# Antibody contacts with a Methanothrix deaminase domain-containing protein

The target was a CMP/dCMP-type deaminase domain-containing protein from Methanothrix, and the sequence used may be just one domain of it. The site combined helices and loops, with acidic, basic and hydrophobic side chains. All structures and binding outcomes here were computed, and none was measured.

Target sequence: MATTKEQDRNLRDAAEELFGYSPCLHCRNFIKDVYAEGVHCRAFTDIDIPEEIFFGRNLHKDPYPGDHGIQFDPED

Starting antibody Fv: VH: EVQLVESGGGVVQPGGSLRLSCVASGFPFGHYMMNWVRQAPGKGLEWVAFVTSDDEEKYYAESVRGRFTISRDDSKNTVFLQMDSLRPEDTAIYYCAKDIVFVTVSGVTLTFKHWGQGTLVTVSS VL: QSALTQPASVSGSPGQSITISCTGTSSDIIGKNYVSWYRQHPGEAPKAIIFDDSKRLSGISNRFSGSKFGNTASLTISGLQAEDEADYYCAAPNPNSPTLFGGGTKVTVL

Predicted complex (target, then binder):
């Protein structure tokens, strides 16, 4: 099945649920660059952070293809 | 180089169906959500649908909800739009689009950086 | 009815500057969301030119600048050239769409 939910929700509520938080913003590996096109970290410097990782559906505690052996490292 | 190539457009009668395809290349397709945006002849742009990178969430504009289904096949780098119960007002050029994502204090902004050249759907009796 | 209002057309002579406005119907739509701008030449796909209110995408001339004040975003094209003749769309999220486009502005170079 391509999804576990029927997608009849109000789009405003869905956007808040999907895009309202990013664990990568609290990761020591995140690269802050206000002029960058996209979001990057030490694991993903040449390509964007995968959307599922950036928005927290995958917490990146395990290896992910292309991550160069670098995973989530929480800030204190 | 990012490339997006739509296909599957054509002429169909009201109540008919079409399936659009968009084949992507030049980027890690499975890392990105994918979007359909349409443009009726002589009119502006209208977002139609997106599917998340992991295929877990699918969202639709109210004008097409219940009639259109977005899906993806990452093994073929392809996103699809199944269009059922077509109406004359669905007549448009349909584009697939890849966004960029950035985060601000007020939320998330999606900017469609890469677009295909579009495929024309005409719904006419 | 678009919740983002743009003038239907704007014109200018070569070398002049023009400004395209984009105003939300609610006072907070533009002011609390970041705006993108797209250019579309006839018969072509749209092309993103501005993201995050004022940031140019790679390869976009510095003749294009974006700004925002209150609930109105603006795209300014300085040094107007014939190739700038196109349709221009602002975009921002709203409660009913992750990306809502303005109605578009036709720019004519006289």
């Amino acid at each position: 099945m391509a999804t576990t939910k029927e997608q009849d929700r109000n789009l405003r509520d869905a956007a808040e649920e999907l895009f309202g938080y990013s664990p990568c913003l609290h990761c020591r590996n995140f690269i802050k660059d206000v002029y960058a096109e996209g979001v990057h970290c030490r694991a993903f410097t040449d390509i964007d952070i995968p959307e599922e990782i950036f928005f927290g559906r995958n917490l990146h505690k395990d290896p992910y293809p292309g991550d160069h052996g670098i995973q989530f490292d929480p800030e204190d | 180089e990012v490339q997006l190539v739509e296909s599957g457009g054509g002429v169909v009668q009201p109540g008919g169906s079409l399936r659009l395809s968009c084949v992507a290349s030049g980027f890690p397709f499975g890392h990105y959500m994918m979007n359909w945006v349409r443009q009726a002849p002589g009119k502006g742009l209208e977002w139609v649908a997106f599917v998340t990178s992991d295929d877990e969430e699918k969202y639709y504009a109210e004008s097409v909800r219940g009639r259109f289904t977005i899906s993806r096949d990452d093994s073929k780098n392809t996103v699809f739009l199944q269009m059922d119960s077509l109406r004359p007002e669905d007549t448009a050029i349909y584009y697939c689009a890849k966004d960029i994502v950035f985060v601000t204090v007020s939320g998330v902004t999606l900017t469609f950086k890469h677009w295909g050249q579009g495929t024309l759907v005409t719904v006419s009796s | 009815q678009s919740a983002l209002t743009q003038p239907a057309s704007v014109s200018g002579s070569p070398g002049q500057s023009i400004t395209i406005s984009c105003t939300g119907t609610s006072s907070d739509i533009i002011g609390k969301n970041y705006v993108s701008w797209y250019r579309q030449h006839p018969g072509e796909a749209p092309k993103a030119i501005i993201f995050d209110d004022s940031k140019r995408l790679s390869g976009i001339s510095n003749r294009f600048s974006g700004s925002k004040f209150g609930n109105t975003a603006s795209l300014t094209i300085s040094g107007l050239q014939a190739e700038d003749e196109a349709d221009y769309y602002c975009a921002a999220p709203n409660p009913n769409s992750p990306t809502l486009f303005g109605g578009g502005t036709k720019v004519t170079v006289l």

Numbering is sequential along each chain. Antibody residues are marked VH or VL, and unmarked residues belong to the target. Each mutant was made from, and compared with, the baseline, the best design up to that point.

## CDR-L2, CDR-L3 and the heavy-chain loops

The first mutant changed VL Leu57 to Asn and VL Pro95 to Thr. The leucine had rested against Glu37, and the proline had lain against Arg12 and formed a backbone hydrogen bond with it. Predicted affinity was far lower, and no reliable pose emerged. Losing a nonpolar contact or loosening a proline-stiffened loop could have been responsible.

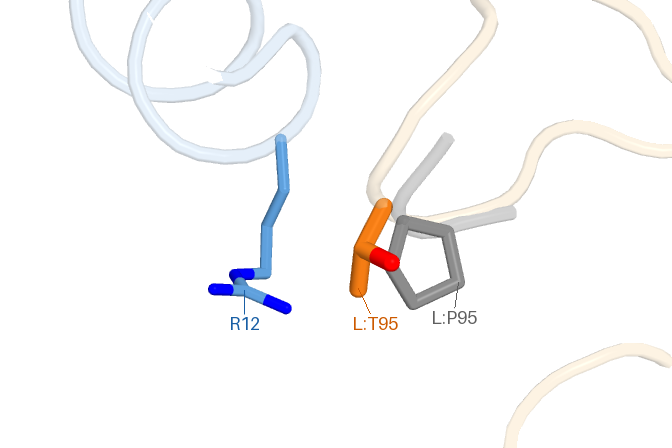
VL Pro95 to Thr near Arg12, laid onto the baseline pose, with the old side chain gray, the new one orange and target residues blue. In every panel, a dashed line is a polar contact in that particular model; the text counts only contacts that most of the models share.

Next came VH Met33 to Leu and VH Tyr59 to Leu. The methionine had touched Phe19 and Glu51, while the tyrosine had hydrogen-bonded to Arg9 and covered Leu11, Ala14 and Leu18. This mutant was predicted to bind worse. VH Leu33 kept only Glu51 and VH Leu59 only Leu11, and VH Tyr32 lost its hydrogen bond to Asp48. Leucine lacks tyrosine's hydroxyl and broad ring, which may explain part of the loss.

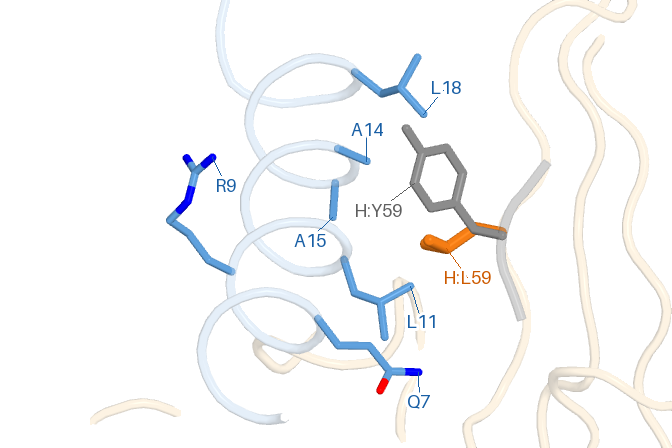
VH Tyr59 to Leu, with Arg9, Leu11, Ala14 and Leu18.

VH Asp55 to Leu was paired with VH Val103 to Asp. The aspartate had no steady partner, whereas the valine had sat against Leu25 and Phe54. The calculation strongly disfavored the pair and could not place the antibody with confidence. Burying a carboxylate against hydrophobic residues is costly, making VH Asp103 a plausible cause.

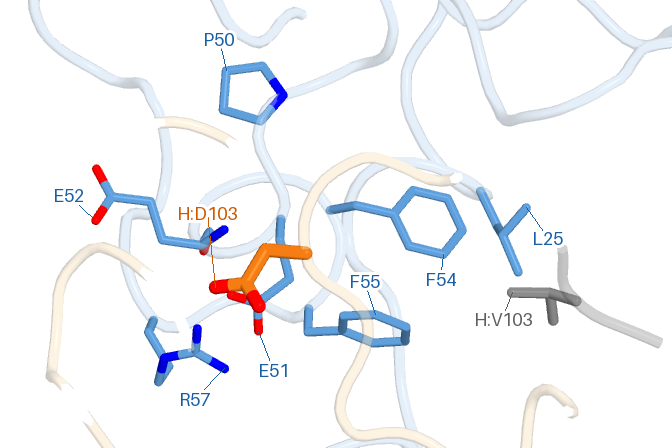
VH Val103 to Asp, laid onto the baseline pose, with Leu25, Phe54 and Phe55.

Another mutant took VH Met33, the neighbor of Phe19 and Glu51, to His, and the noncontacting VH Asp55 to Thr. The predicted effect was strongly negative, again without a dependable pose. A rigid ring may have fitted poorly where a flexible chain had been, although the second change could also have contributed.

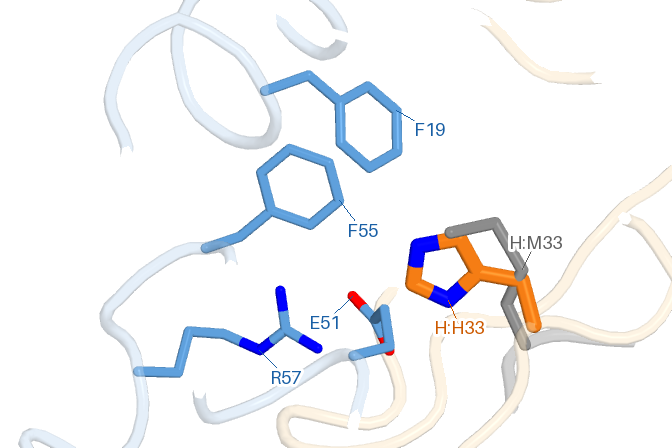
VH Met33 to His, laid onto the baseline pose, with Phe19 and Glu51.

VH Phe102, which had no steady contact, was changed to Leu, and VL Leu57, beside Glu37, to Phe. The combination was predicted to be very harmful, and its pose was uncertain. Both mutants that replaced VL Leu57 thus fared badly, hinting at a preference for leucine, but each carried another change.

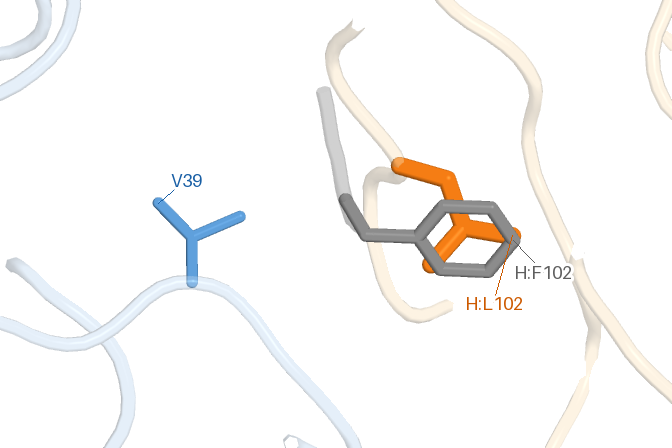
VH Phe102 to Leu, with Val39.

VL Phe51 to Asp accompanied VL Ser58 to Thr. The framework phenylalanine had only grazed Tyr35, and the serine had hydrogen-bonded to Glu37 through backbone and side chain. Predicted affinity was much lower, with no trustworthy pose. Threonine retains a hydroxyl, so the new framework charge seemed the likelier disruption, though crowding at Glu37 was also possible.

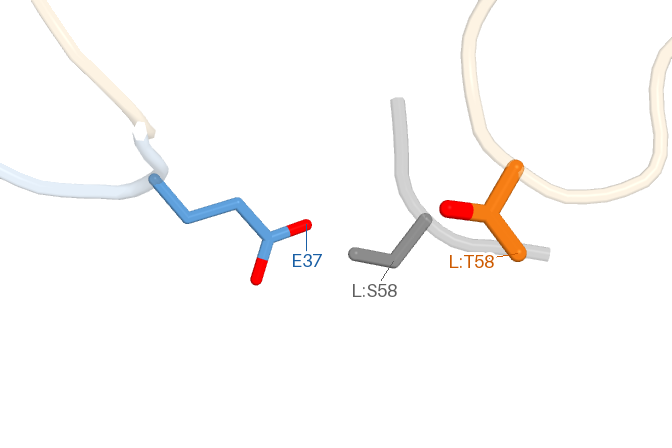
VL Ser58 to Thr, with Glu37.

VH Asp54 to Glu and VL Asn96 to Gln each lengthened a side chain by a methylene group. The aspartate had formed a salt bridge with Arg57 close to the like-charged Glu52, and the asparagine had brushed Leu11. The calculation disfavored this mutant and left its pose unsettled. A longer acid may have been harder to fit between attractive and repulsive neighbors.

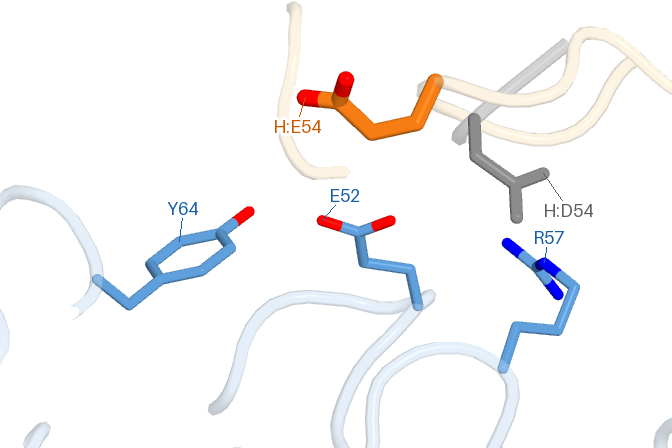
VH Asp54 to Glu, with Glu52 and Arg57.

## CDR-H1 and the surface around Pro50

VH His31 to Tyr was combined with VH Asp99 to Tyr. The histidine had contacted Pro50 and Tyr64 and shared a backbone hydrogen bond with Glu51, while the aspartate had no steady contact. The mutant was predicted to bind better and became the baseline. VH Tyr31 kept those interactions, reached Phe44 and Ile47, and hydrogen-bonded to the Pro65 backbone. Hydrogen bonds from VH Ser53 to Glu52 and VL Lys55 to Val34 were lost. The larger ring probably suited this nonpolar patch, but although VH Tyr99 made no steady contact, removing an acid near an acidic target may also have helped.

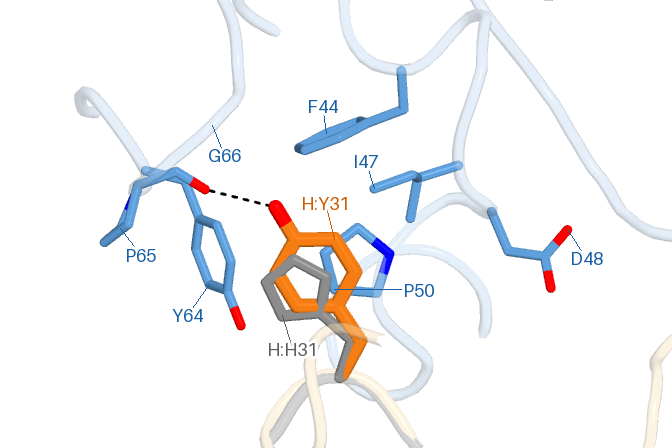
VH His31 to Tyr, with Phe44, Ile47, Pro50, Tyr64 and Pro65.

The flanking positions were then changed, VH Gly30 to Tyr and VH Tyr32 to Gly. The glycine had scarcely reached Tyr64, and the tyrosine had leaned on Asp48 and hydrogen-bonded to it. The predicted effect was negative. VH Tyr30 settled against Tyr64, but VH Gly32 made only a glancing contact with Glu51. The added ring apparently did not compensate for releasing Asp48.

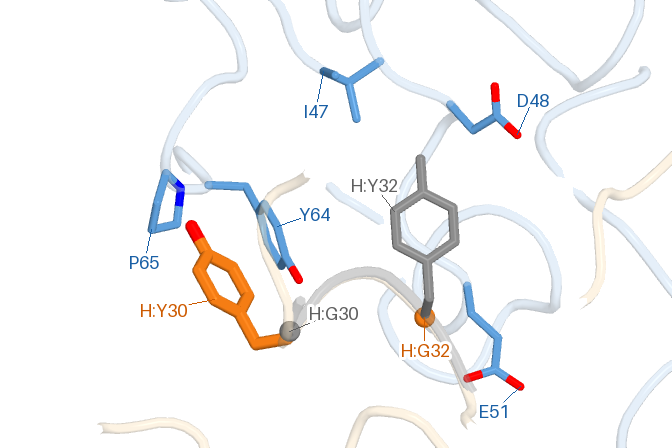
VH Tyr32 to Gly and VH Gly30 to Tyr, with Asp48, Glu51 and Tyr64.

## CDR-H3 and neighboring loops

VH Glu57 to Lys came with VH Val101 to Ile. In the baseline, the glutamate had formed a salt bridge with Arg9 and touched Leu18. The valine had contacted Val39, Phe54 and Phe55, with a backbone hydrogen bond to Gly38. Predicted affinity was about the same, so neither change was kept. VH Ile101 preserved the valine's contacts, whereas VH Lys57 had no steady partner and VH Tyr59 lost its bond to Arg9. Either the Arg9 contacts mattered little or the isoleucine offset their loss.

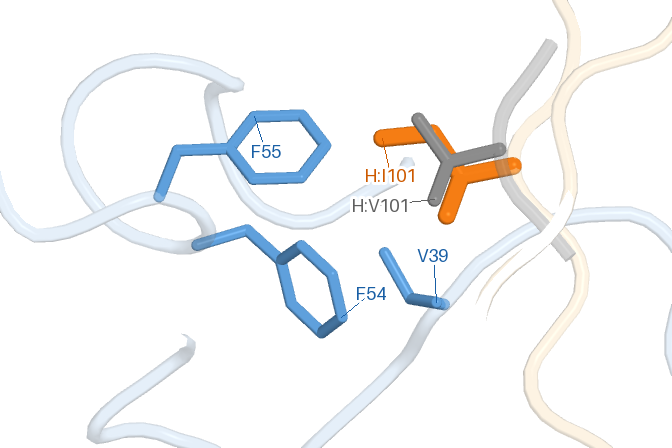
VH Val101 to Ile, with Val39, Phe54 and Phe55.

VH Thr52, which had touched Leu18 and Arg57, became Ile, and VH Ile100, which had touched Glu37 and Gly38, became Val. The pair was predicted to be harmless but no improvement, and the baseline stood. The new residues retained only Leu18 and Glu37, respectively. The pose shifted so that Glu51 left VH Ser53 for VH Tyr32 and the VH Met33 backbone, an exchange that may have balanced out.

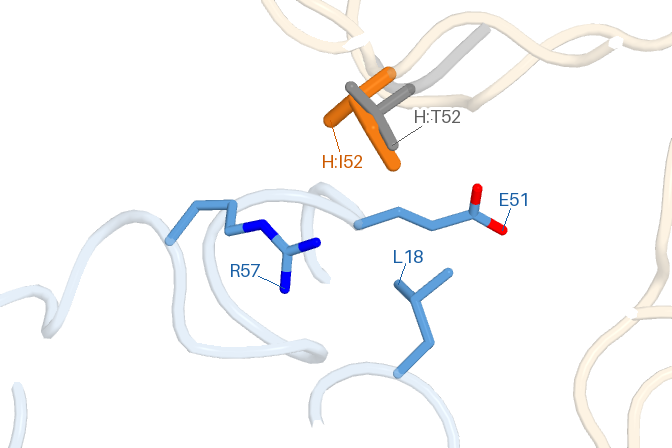
VH Thr52 to Ile, with Leu18, Glu51 and Arg57.

The following mutant changed VH Met33 to Ser and VH Val103 to Leu. In the baseline these residues had lain against Phe19 and against Leu25 and Phe54, respectively. The calculation favored it, and both changes were carried forward. VH Ser33 hydrogen-bonded to Glu51 through backbone and side chain. VH Leu103 contacted Phe30, Lys32 and Val34 instead of the valine's partners and formed a backbone hydrogen bond with Tyr35. Elsewhere, VH Ser53 gained a bond to Arg57 and VH Val101 lost Phe54. A small hydroxyl donor plausibly suited Glu51 better than the bulkier leucine or histidine had, and leucine's reach may have anchored CDR-H3, but the two effects were not separated.

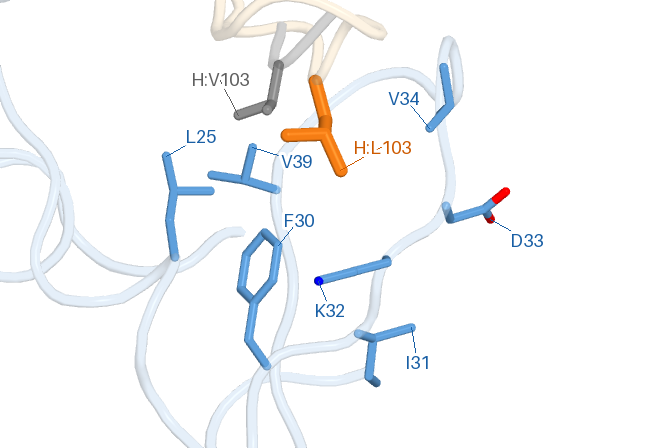
VH Val103 to Leu, with Leu25, Phe30, Lys32 and Val34.

VH Ser53 to Leu and VH Leu103 to Ile altered the residues that had bonded to Arg57 and engaged Phe30, Lys32, Val34 and Tyr35. This mutant was predicted to bind far worse. In a shifted pose, VH Leu53 lay against Glu52 without the Arg57 bond. VH Ile103 kept its backbone bond to Tyr35 but faced Val39 and Phe54. A nonpolar group among charges was probably unfavorable, and isoleucine, branched near the backbone like valine, may have been unable to occupy leucine's site.

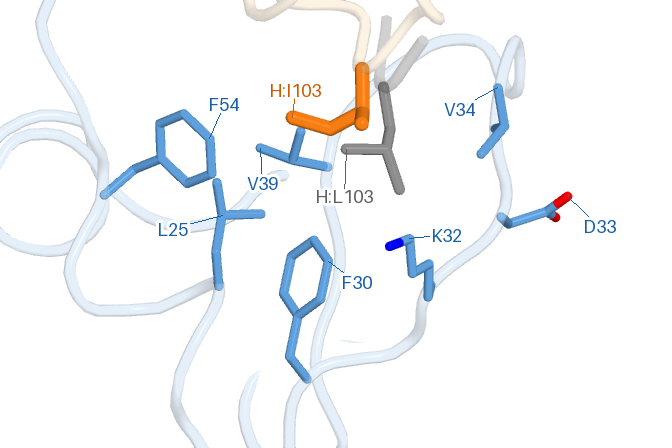
VH Leu103 to Ile, with Phe30, Lys32, Val34, Val39 and Phe54.

VH Tyr99 to Lys was then tested with VH Val101 to Ile. The tyrosine had by now acquired a hydrogen bond to Glu51, and the valine had touched Val39 and Phe55 while bonding to the Gly38 backbone. Predicted affinity was higher, making this the baseline. VH Ile101 kept those contacts and regained Phe54, while VH Tyr31 lost Phe44. VH Lys99 had no steady partner, though its charge may have complemented the acidic target from a distance. Because the same isoleucine had brought no net gain alongside VH Lys57, it could not be credited alone.

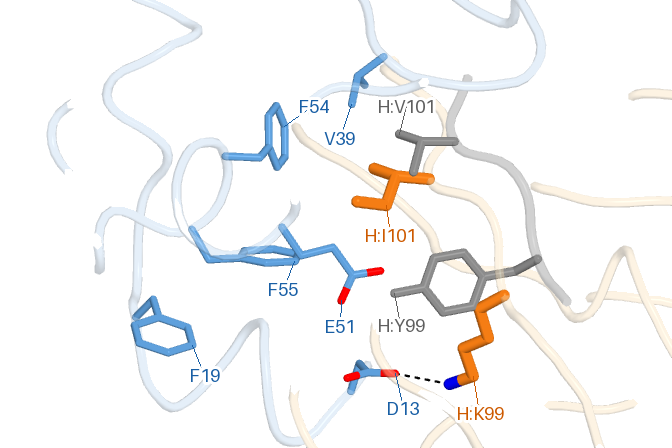
VH Val101 to Ile and VH Tyr99 to Lys, with Val39, Glu51, Phe54 and Phe55.

VH Asp55 to Glu was joined by VH Val105 to Leu. The aspartate still lacked a steady partner, and the valine had only skimmed Val34 and Tyr35. The predicted effect was neutral, and the changes were dropped. VH Leu105 made fuller contact with both residues, VH Glu55 stayed unengaged, and VH Glu62 no longer sat near the like-charged Asp8. These contacts did not explain the absence of a gain.

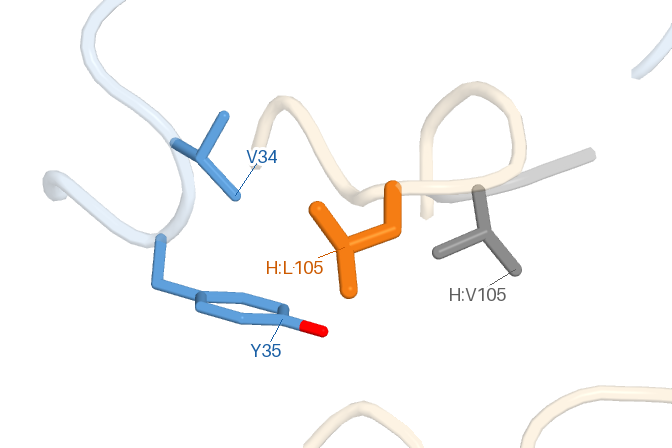
VH Val105 to Leu, with Val34 and Tyr35.

VH Val105, at the fringe of Val34 and Tyr35, was again changed to Leu, now with the noncontacting VL Asn33 changed to Ser. The mutant was predicted to bind about as well as the baseline, which was retained. The leucine again met both residues, and the serine had no steady contact. VH Glu62 parted from Asp8 and VH Arg65 lost its packing against Thr4. The repeated result suggested that extra bulk at VH position 105 added little.

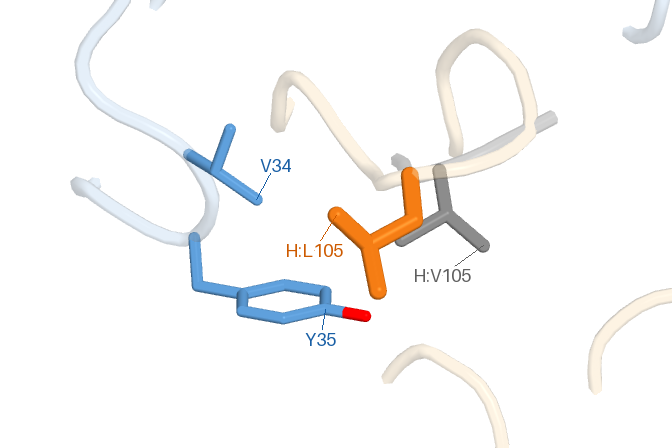
VH Val105 to Leu in the mutant carrying VL Ser33, with Val34 and Tyr35.

## The resulting interface

The best design carried VH His31 to Tyr, VH Met33 to Ser, VH Asp99 to Lys (by way of Tyr), VH Val101 to Ile and VH Val103 to Leu. It was predicted to bind far better than the starting antibody, with moderate confidence in the modelled interface.

Final antibody Fv: VH: EVQLVESGGGVVQPGGSLRLSCVASGFPFGYYSMNWVRQAPGKGLEWVAFVTSDDEEKYYAESVRGRFTISRDDSKNTVFLQMDSLRPEDTAIYYCAKKIIFLTVSGVTLTFKHWGQGTLVTVSS VL: QSALTQPASVSGSPGQSITISCTGTSSDIIGKNYVSWYRQHPGEAPKAIIFDDSKRLSGISNRFSGSKFGNTASLTISGLQAEDEADYYCAAPNPNSPTLFGGGTKVTVL

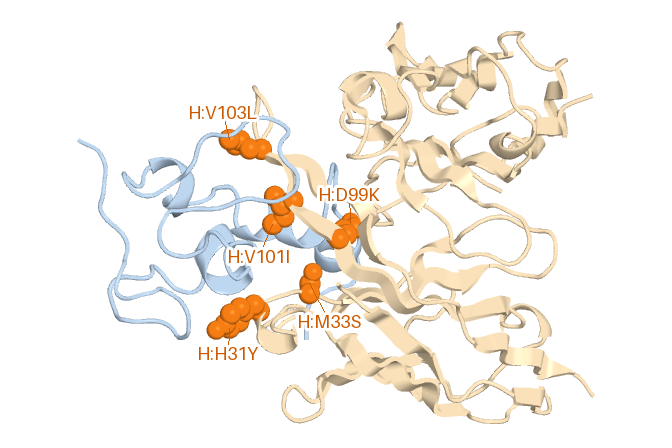
The whole final complex, with the target pale blue, the antibody pale orange and side chains that differ from the start as orange spheres.

## What the target wants from a binder

Because changes came in pairs, preferences at single positions remained inferences. In CDR-H1, the predictions favored tyrosine at VH 31 against Ile47, Pro50 and Tyr64, tyrosine at VH 32 for Asp48, and a small hydrogen-bond donor at VH 33 for Glu51. In CDR-H2, they favored keeping VH Ser53 and VH Asp54 as polar partners for Arg57, along with VH Tyr59 near Ala14.

In CDR-H3, they favored a branched hydrophobic residue at VH 101 for Val39, Phe54 and Phe55, and leucine at VH 103 for Phe30, Lys32 and Val34, with backbone bonds to Gly38 and Tyr35. Lysine at VH 99 belonged to the preferred combination despite making no steady contact. VH Lys113 and VL Ser58 held Glu37 throughout the step from starting to final design, in the sense that both designs showed these bonds, and VL Phe51 lay against Tyr35.

The calculation disfavored mutants that put an acid at VH 103 or VL 51, placed leucine or histidine at VH 33, removed the VH 32 ring, put leucine at VH 53 with isoleucine at VH 103, or replaced VL Leu57. Enlarging VH Val105 brought more contact but no predicted gain in affinity.